The site on this phage tail protein from Pectobacteriaceae posed a mixed chemical problem. Its loops were rich in aspartate, while leucine, isoleucine and valine lay close by. A binder had to cover the nonpolar groups without depriving their polar neighbours of hydrogen bonds.

The target sequence was: METINYNGTTICVLDDSDMLTDCPIGAYAVIEDSGHYVAVRVGETDAPAIHIDPVPTLEDALDIIAGRLSFFA

The starting design, an 86-residue minibinder, was: NSPEEIRRRRIMKHMKEIAAIVHAQFSEYVKAGMSYKEAEEESKIFLPKLLRMMERAGLTDPELISFAKRAVKMALRVYKKMPPPQ

Predicted starting complex, target first:
């Protein structure tokens, strides 16, 4: 598992062996599924995706998280 | 304030509501300790129920129907990485 600290927030980049429970509660995470990427917010009992459809690159998923952390609305 | 903008805001509002319903349902699967395979099978029962609920509420826009289906699929993708499989 690779971790990135962005503005005091941990971003976990999971590989095939990693599980979302390996991430701190409150962290953002990126998972890969079938060559696409999903960004999630890790909760105690859940990890809801923060976008509707999988994205084609890791960088796209990180950009989604970065936009969320800058509090756009 | 164009009619297209008003419609888009309504659609976005309902997408958030649908996402919350899907999230709540999958949270129940986690609490029940369901494996990914069990949650996948339960989601096949849940999705038609969700679509019927949406129809009764007048939420029949093709964009909302498509979103509900994709939201369930996305929730399954996330569930696959959740602990523990049973």
């Amino acid at each position: 598992m690779e971790t990135i600290n962005y503005n005091g927030t941990t971003i976990c980049v999971l590989d095939d062996s990693d599980m979302l429970t390996d991430c701190p509660i409150g962290a953002y995470a990126v998972i890969e599924d079938s060559g696409h990427y999903v960004a999630v917010r890790v909760g105690e009992t859940d990890a809801p995706a923060i976008h509707i459809d999988p994205v084609p690159t890791l960088e796209d998923a990180l950009d989604i998280i970065a936009g969320r952390l800058s509090f756009f609305a | 304030n164009s009619p297209e903008e008003i419609r888009r805001r309504r659609i976005m509002k309902h997408m958030k509501e649908i996402a919350a319903i899907v999230h709540a349902q999958f949270s129940e699967y986690v609490k029940a300790g369901m494996s990914y395979k069990e949650a996948e099978e339960e989601s096949k029962i849940f999705l038609p129920k969700l679509l019927r609920m949406m129809e009764r509420a007048g939420l029949t826009d093709p964009e909302l129907i498509s979103f509900a289906k994709r939201a369930v699929k996305m929730a399954l993708r996330v569930y696959k990485k959740m602990p523990p499989p049973q």

All structures and binding effects described here were computed, and none was measured.

The starting binder engaged the target mainly through helix 3. Its Arg70 and Arg77 formed salt bridges with target Asp53 and Asp33, respectively. Its Phe67, Met74, Val78 and Met82 supplied nonpolar contact, and its Lys81 reached the backbone of an acidic loop. From helix 1, binder His23 and Val30 met the target loop running from Thr45 to Pro48. Each variant was made from the best design so far, called the template, and compared with it.

According to the prediction, F67Y with K80A made the binder worse at holding the target. In the template's helix 3, Phe67 rested against target Ile52, while Lys80 only grazed target Met19 and Asp33. The variant could not be placed reliably on the target. A new hydroxyl beside isoleucine might have been unfavorable, as might the loss of positive charge near an acidic surface, but the effects could not be separated. Neither mutation was kept.

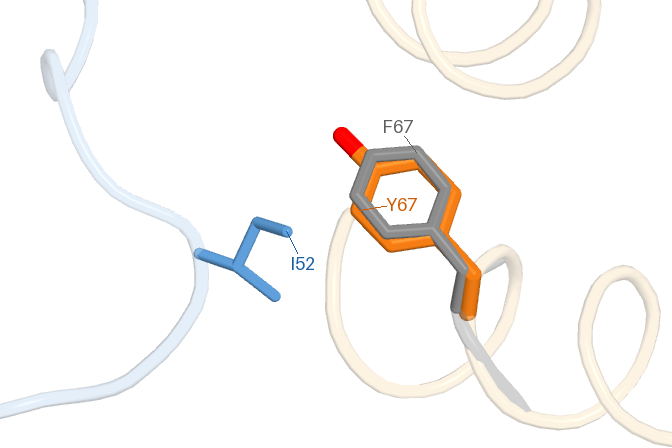
F67Y is shown near target Ile52 with the variant laid onto the template's pose, the old side chain in gray, the new one in orange and the target in blue. Each close-up shows one of several predicted models, with close polar atoms joined by dashes; the text counts only contacts that most of the models share.

Had H23E and R70A been adopted, the target would have been held more weakly, by the computed ranking. Binder His23 had hydrogen-bonded to target Asp46 and leaned on Pro48, and binder Arg70 had paired with target Asp53. No dependable structure emerged for the variant. Placing a carboxylate beside one aspartate and removing the partner of another were both plausible costs, and the template stayed as it was.

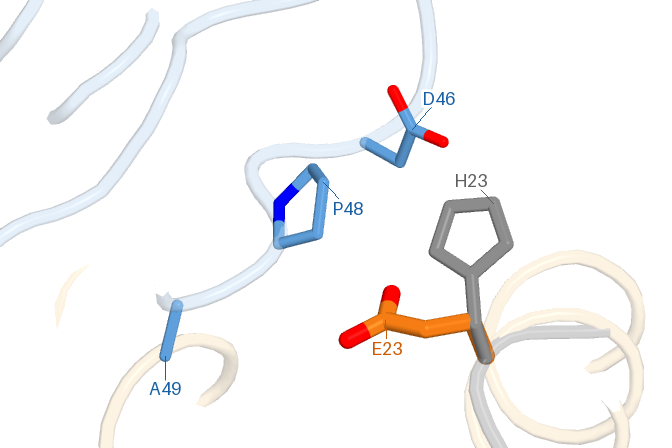
H23E is shown with target Asp46, Pro48 and Ala49, with the variant laid onto the template's pose.

With R77P, the predicted hold of the binder on the target loosened. Besides its salt bridge to target Asp33, binder Arg77 had lain against target Pro54. The variant's binding arrangement was uncertain. Proline removed the charge, but it also lacks the amide hydrogen that a helix needs, so it may have distorted helix 3 and the contacts along it. The mutation was dropped.

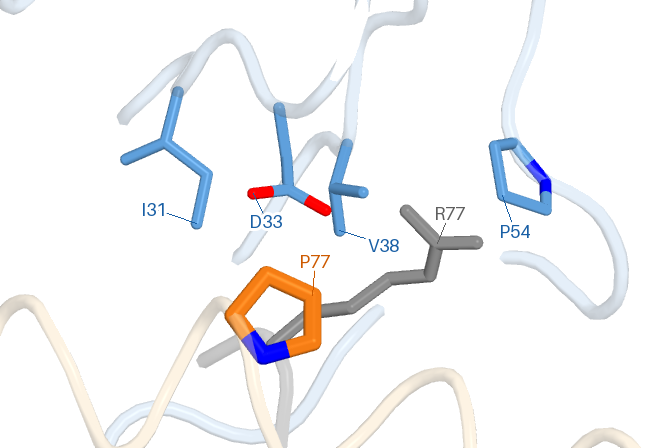
R77P is shown with target Ile31, Asp33, Val38 and Pro54.

The K81R change seemed to help the modelled binding. Near the end of binder helix 3, Lys81 had hydrogen-bonded to the backbone of target Asp15, Asp16 and Asp18. Arginine kept the bonds to Asp15 and Asp18, the packing against target Leu20 and Ile31, and a main-chain hydrogen bond with Leu20. Since the bond to Asp16 disappeared, the contacts alone did not explain the gain, although the flat guanidinium group may have suited the loop's carbonyls better. This variant became the template.

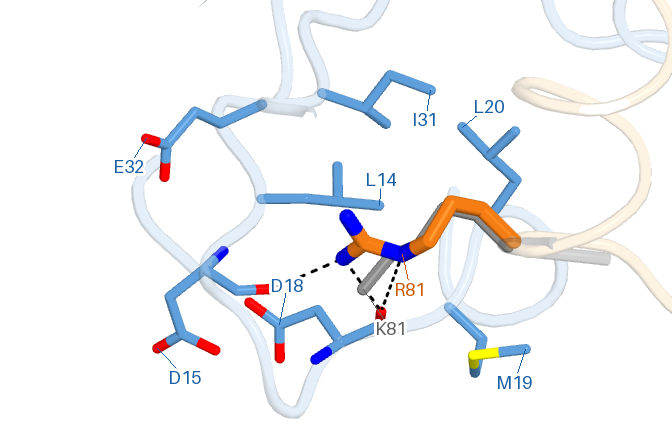
K81R is shown with target Asp15, Asp18, Leu20, Ile31 and their neighbours.

The prediction had M74H with V78W making the binder far worse at holding the target. In the template's helix 3, Met74 spread across target Val38, Ala49, His51, Asp53 and Pro54, and Val78 sat against target Ala47. The variant gave no trustworthy complex. Histidine is more polar and less pliable than methionine, and tryptophan is much larger than valine, so either could have spoiled a close fit. Both were discarded.

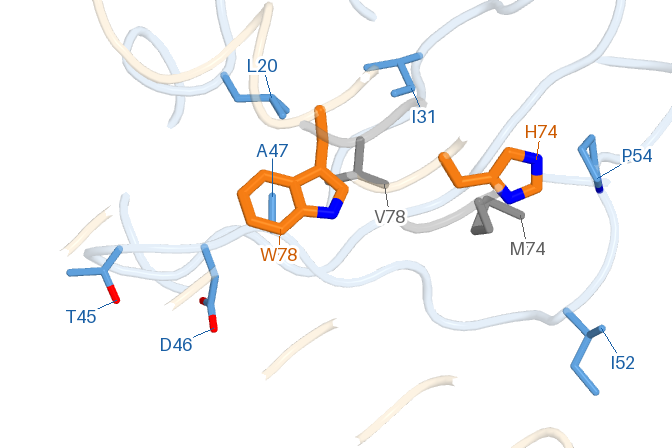
M74H and V78W are shown with target residues including Leu20, Ile31, Ala47, Ile52 and Pro54.

Should H23N and V30F be adopted, the calculation indicated, the target would be held far more tightly. Binder Asn23 preserved histidine's hydrogen bond to target Asp46 and also packed against Asp46 and Pro48. Binder Val30 had only brushed target Thr45 in this template, whereas Phe30 covered both Thr45 and Thr21. Nearby, binder Ser27 gained a hydrogen bond to target Thr45, and binder Lys31 settled against the same residue. Helix 1 thus appeared better seated, though this comparison could not divide the credit. Both mutations joined Arg81 in the template.

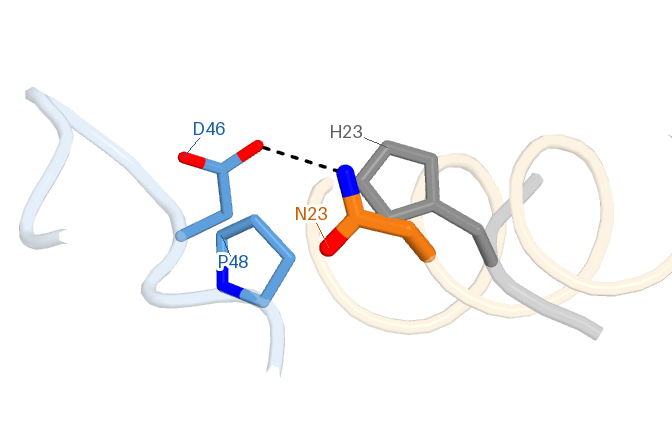
H23N is shown with target Asp46 and Pro48.

With K80E, the computed hold on the target loosened greatly. Binder residue 80 made only glancing contact with target Met19, whether it was lysine or glutamate. Elsewhere, binder Phe30 lost target Thr21, binder Met74 lost target Ala49 and Asp53, and binder Met15 came against target Ile52. The local contact did not account for so large an effect. Longer-range repulsion between the new carboxylate and the acidic target was a reasonable inference, and Lys80 was retained.

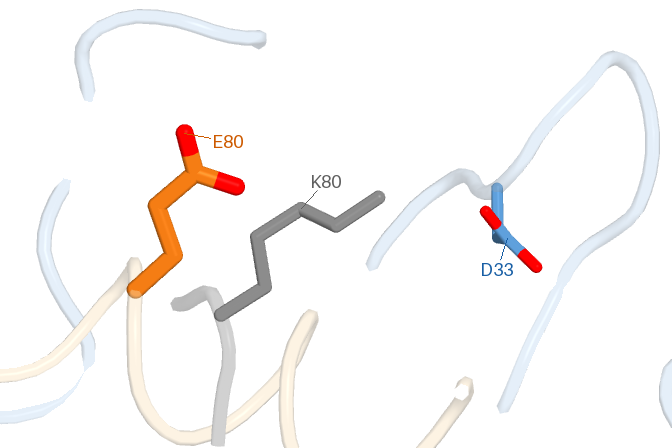
K80E is shown with target Asp33.

The N23W and M82Y changes together seemed to do little to predicted binding. Binder Trp23 gave up asparagine's hydrogen bond to target Asp46 and lay on Pro48 and Ala49. At the end of helix 3, Tyr82 kept methionine's contacts with target Leu20, Asp46 and Ala47, added Thr21 and Thr45, and hydrogen-bonded to the backbone of Gly43, Glu44 and Asp46. Binder Ser27 gained a bond to the backbone of target Thr45, while binder Pro83 left target Met19. A gain at one position may have offset a loss at the other, but neither mutation was tested alone. The template was unchanged.

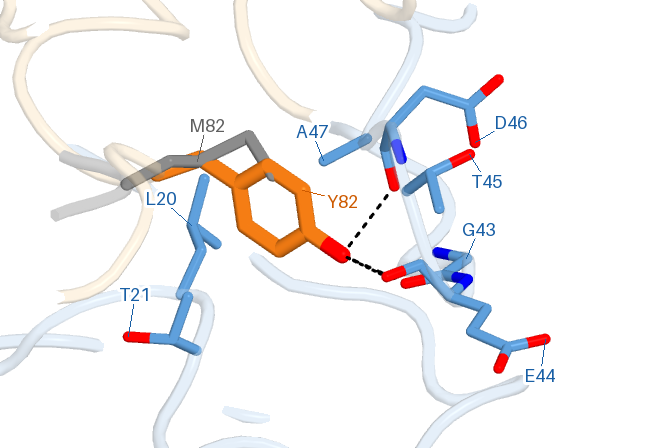
M82Y is shown with target Leu20, Thr21 and the stretch from Gly43 to Ala47.

According to the prediction, R81L left the binder far worse at holding the target. Leucine preserved the packing against target Leu20 and Ile31 and the main-chain bond with Leu20, but its side chain could not donate arginine's hydrogen bonds to the backbone of Asp15 and Asp18. The binder also seemed to shift, with its Phe30 leaving target Thr21 and its Met74 trading target Ala49 and Asp53 for Asp33. New contacts from binder Met12 and Met15 to target Ile52 did not compensate. The charged end of Arg81 appeared to matter, and arginine stayed.

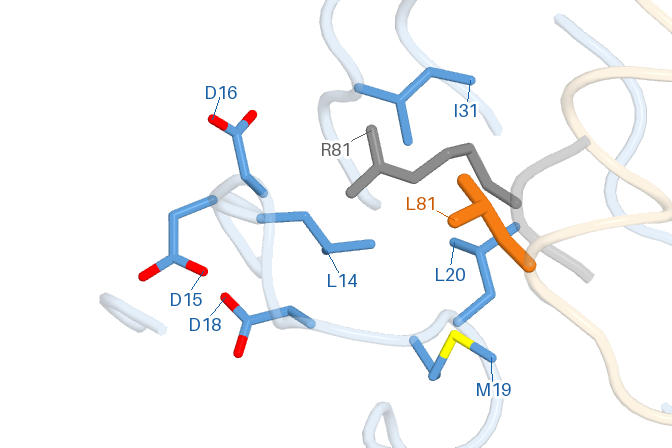
R81L is shown with target Asp15, Asp16, Asp18, Leu20, Ile31 and their neighbours.

Had F30H and V78F been adopted, the target would have been held far more weakly in the model. Binder Phe30 had spanned target Thr21 and Thr45, and binder Val78 had met target Ala47. The variant's placement was too uncertain for its contacts to be read. As with V78W, a large aromatic group at position 78 accompanied a large loss, which suggested limited room there. Each came with another mutation, however, and here the smaller, more polar ring at position 30 could also have contributed. The pair was set aside.

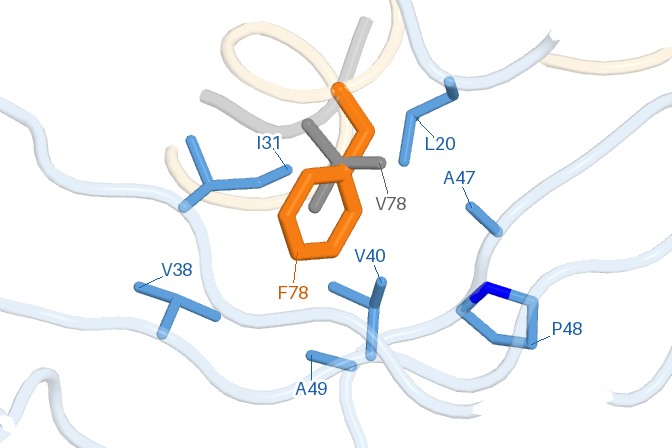
V78F is shown with target residues including Leu20, Ile31, Val38, Val40 and Ala47.

With A20F and F30V, the binder's expected hold loosened. Binder residue 20, in helix 1, had no consistent contact with the target as either alanine or phenylalanine. Binder Val30 still touched target Thr45 but fell short of Thr21, and binder Met82 lost target Ala47. Gains elsewhere, including hydrogen bonds from binder Ser27 and Arg81 to the backbone of target Thr45 and Glu32, respectively, did not make up the difference. Removal of the ring at position 30 was the likelier cause, and neither mutation was carried forward.

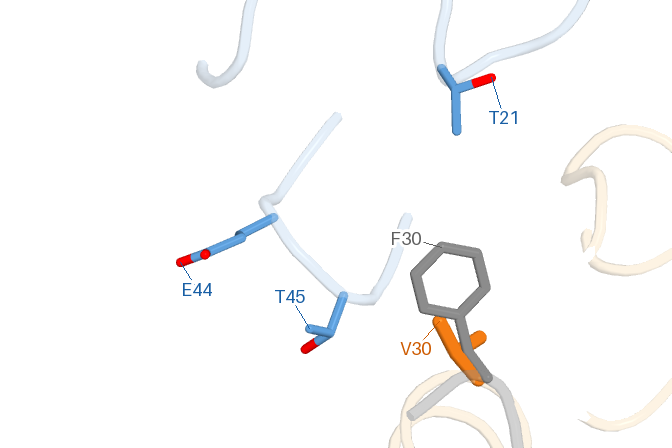
F30V is shown with target Thr21, Glu44 and Thr45.

The P83V change seemed to help predicted binding. In the binder loop after helix 3, Pro83 had rested on target Met19 and Thr21. Valine only skimmed Met19, and binder Met82 lost its contact with target Ala47, so the contacts did not explain the improvement. Releasing proline's constraint on the backbone may have let the end of the binder settle more comfortably. Val83 entered the template.

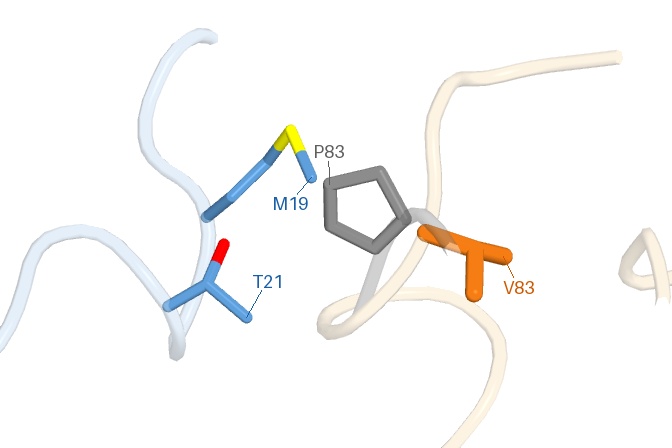
P83V is shown with target Met19 and Thr21.

By the prediction, M74N made the binder worse at holding the target. Binder Met74 had packed against target Val38, Ala49, Asp53 and Pro54. Asparagine replaced all of this with a hydrogen bond to the backbone of target Ile52, and binder Arg77 lost its contact with target Pro54. A short polar side chain was apparently a poor exchange for a flexible nonpolar one that could cover this patch. Met74 remained.

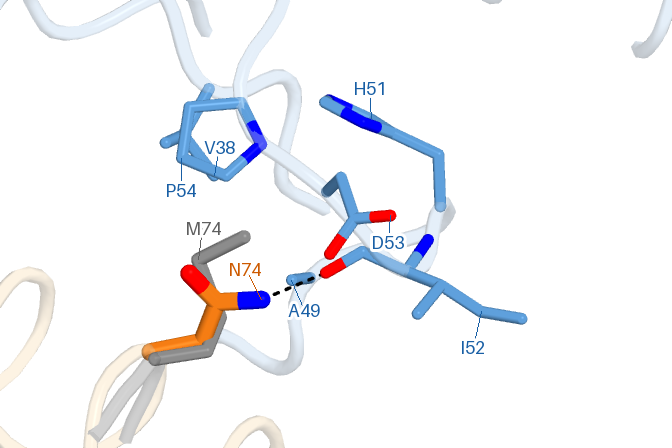
M74N is shown with target Val38, Ala49 and the stretch from His51 to Pro54.

Had R77T been adopted, the target would have been held about as tightly, as computed. Threonine still touched target Asp33 but lost arginine's salt bridge to it and the contact with Pro54, while binder Ser27's neighbours in helix 1 kept their contacts and binder Arg70 gained packing against target Asp53. The bridge may have contributed little overall, as is common when water competes for the charges. This also suggested that the loss with R77P owed more to proline's backbone than to the missing arginine, although the templates differed. Arg77 was kept.

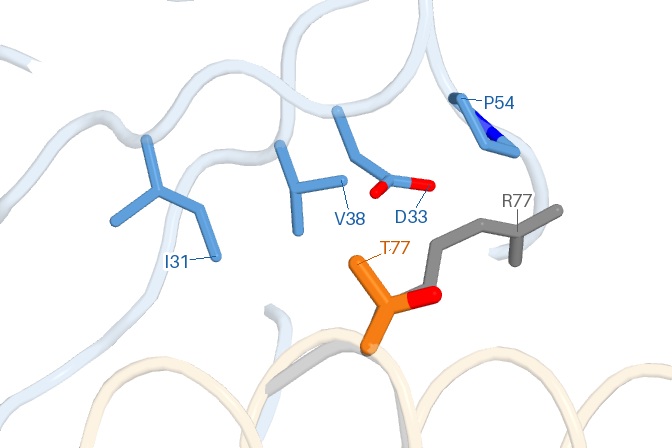
R77T is shown with target Ile31, Asp33, Val38 and Pro54.

With F30V alone, the modelled hold on the target loosened. Valine again kept target Thr45 and lost Thr21, and binder Ser27 again gained a bond to the backbone of target Thr45. This variant isolated position 30 and supported a real contribution from phenylalanine in the predictions, probably because its ring could reach both threonines. It did not establish how much Asn23 had added to the earlier paired gain. Phe30 stayed in the template.

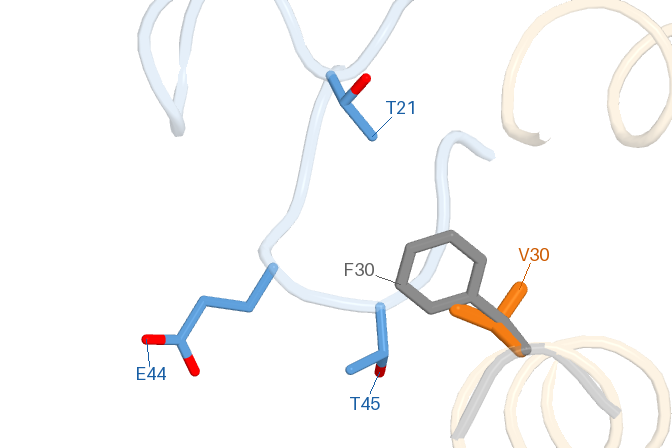
F30V is shown on its own with target Thr21, Glu44 and Thr45.

The K73A change seemed to do essentially nothing to computed binding. Binder residue 73 lay in helix 3 but made no lasting contact with the target before or after mutation, although binder Val78 picked up target Val40. Not every positive charge on this helix was therefore needed. With no advantage predicted, the template was left alone.

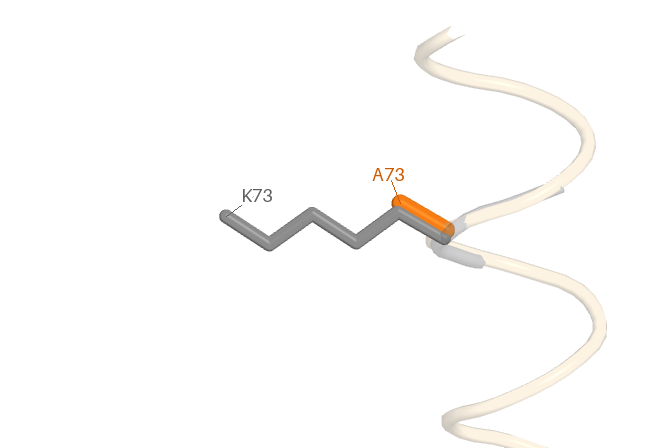
K73A is shown with no target residue close enough to be drawn.

According to the prediction, R81M made the binder worse at holding the target. Methionine kept the main-chain bond with target Leu20 and the packing against Leu20 and Ile31, and it added Leu14. It lost the hydrogen bonds to the backbone of target Asp15 and Asp18, and binder Phe30 and Met74 shifted their contacts as they had with R81L. Binder Arg77 gained a salt bridge to target Asp16 and binder Met15 reached target Ile52, without restoring the predicted binding. Both nonpolar replacements thus pointed to a need for a positively charged hydrogen-bond donor here, and Arg81 was retained.

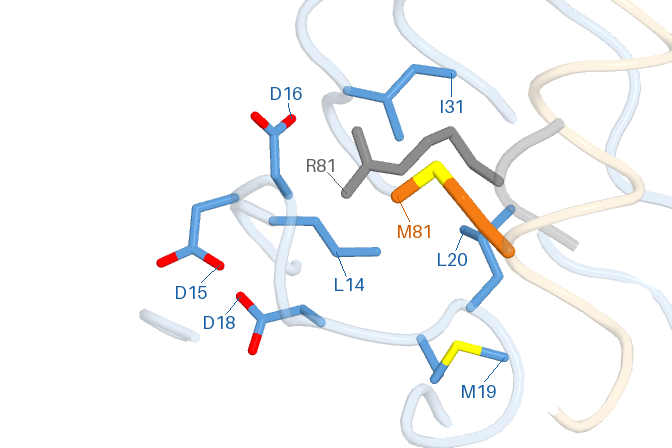
R81M is shown with target Leu14, Asp15, Asp18, Leu20, Ile31 and their neighbours.

The best design carried H23N, V30F, K81R and P83V. Its predicted binding was far better than that of the starting design, and its interface was modelled with confidence.

Its sequence was: NSPEEIRRRRIMKHMKEIAAIVNAQFSEYFKAGMSYKEAEEESKIFLPKLLRMMERAGLTDPELISFAKRAVKMALRVYKRMVPPQ

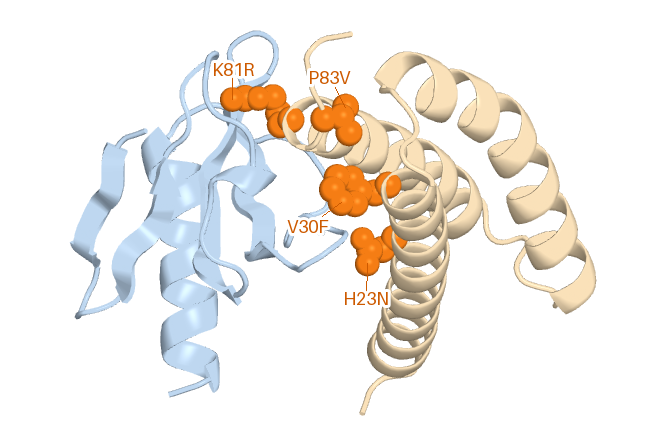
The whole final complex is shown with the target in pale blue, the binder in pale orange and the side chains that differ from the start as orange spheres.

The predictions favored a binder that laid helix 3 across the target's nonpolar groups and offered hydrogen bonds to the surrounding loops. The clearest preferences were arginine at binder position 81 for the backbone of target Asp15 and Asp18, flexible nonpolar methionine at 74 for the patch around target Val38 and Pro54, and phenylalanine at 30 to span target Thr21 and Thr45. Valine was preferred to proline at 83, for reasons the contacts left open. With less direct evidence, the favored interface also used small hydrogen-bonding residues at 23 and 27 for target Asp46 and Thr45, compact valine at 78 against target Ala47, and packing from binder Phe67 and Met82. Binder Arg70 paired with target Asp53, while the salt bridge from Arg77 appeared dispensable.

The predictions argued against a purely nonpolar side chain at binder position 81, a short polar one at 74, a return to valine at 30, a negative charge at 80 and proline within helix 3. Bulky aromatics at 78 also looked best avoided, although that warning rested only on paired mutations.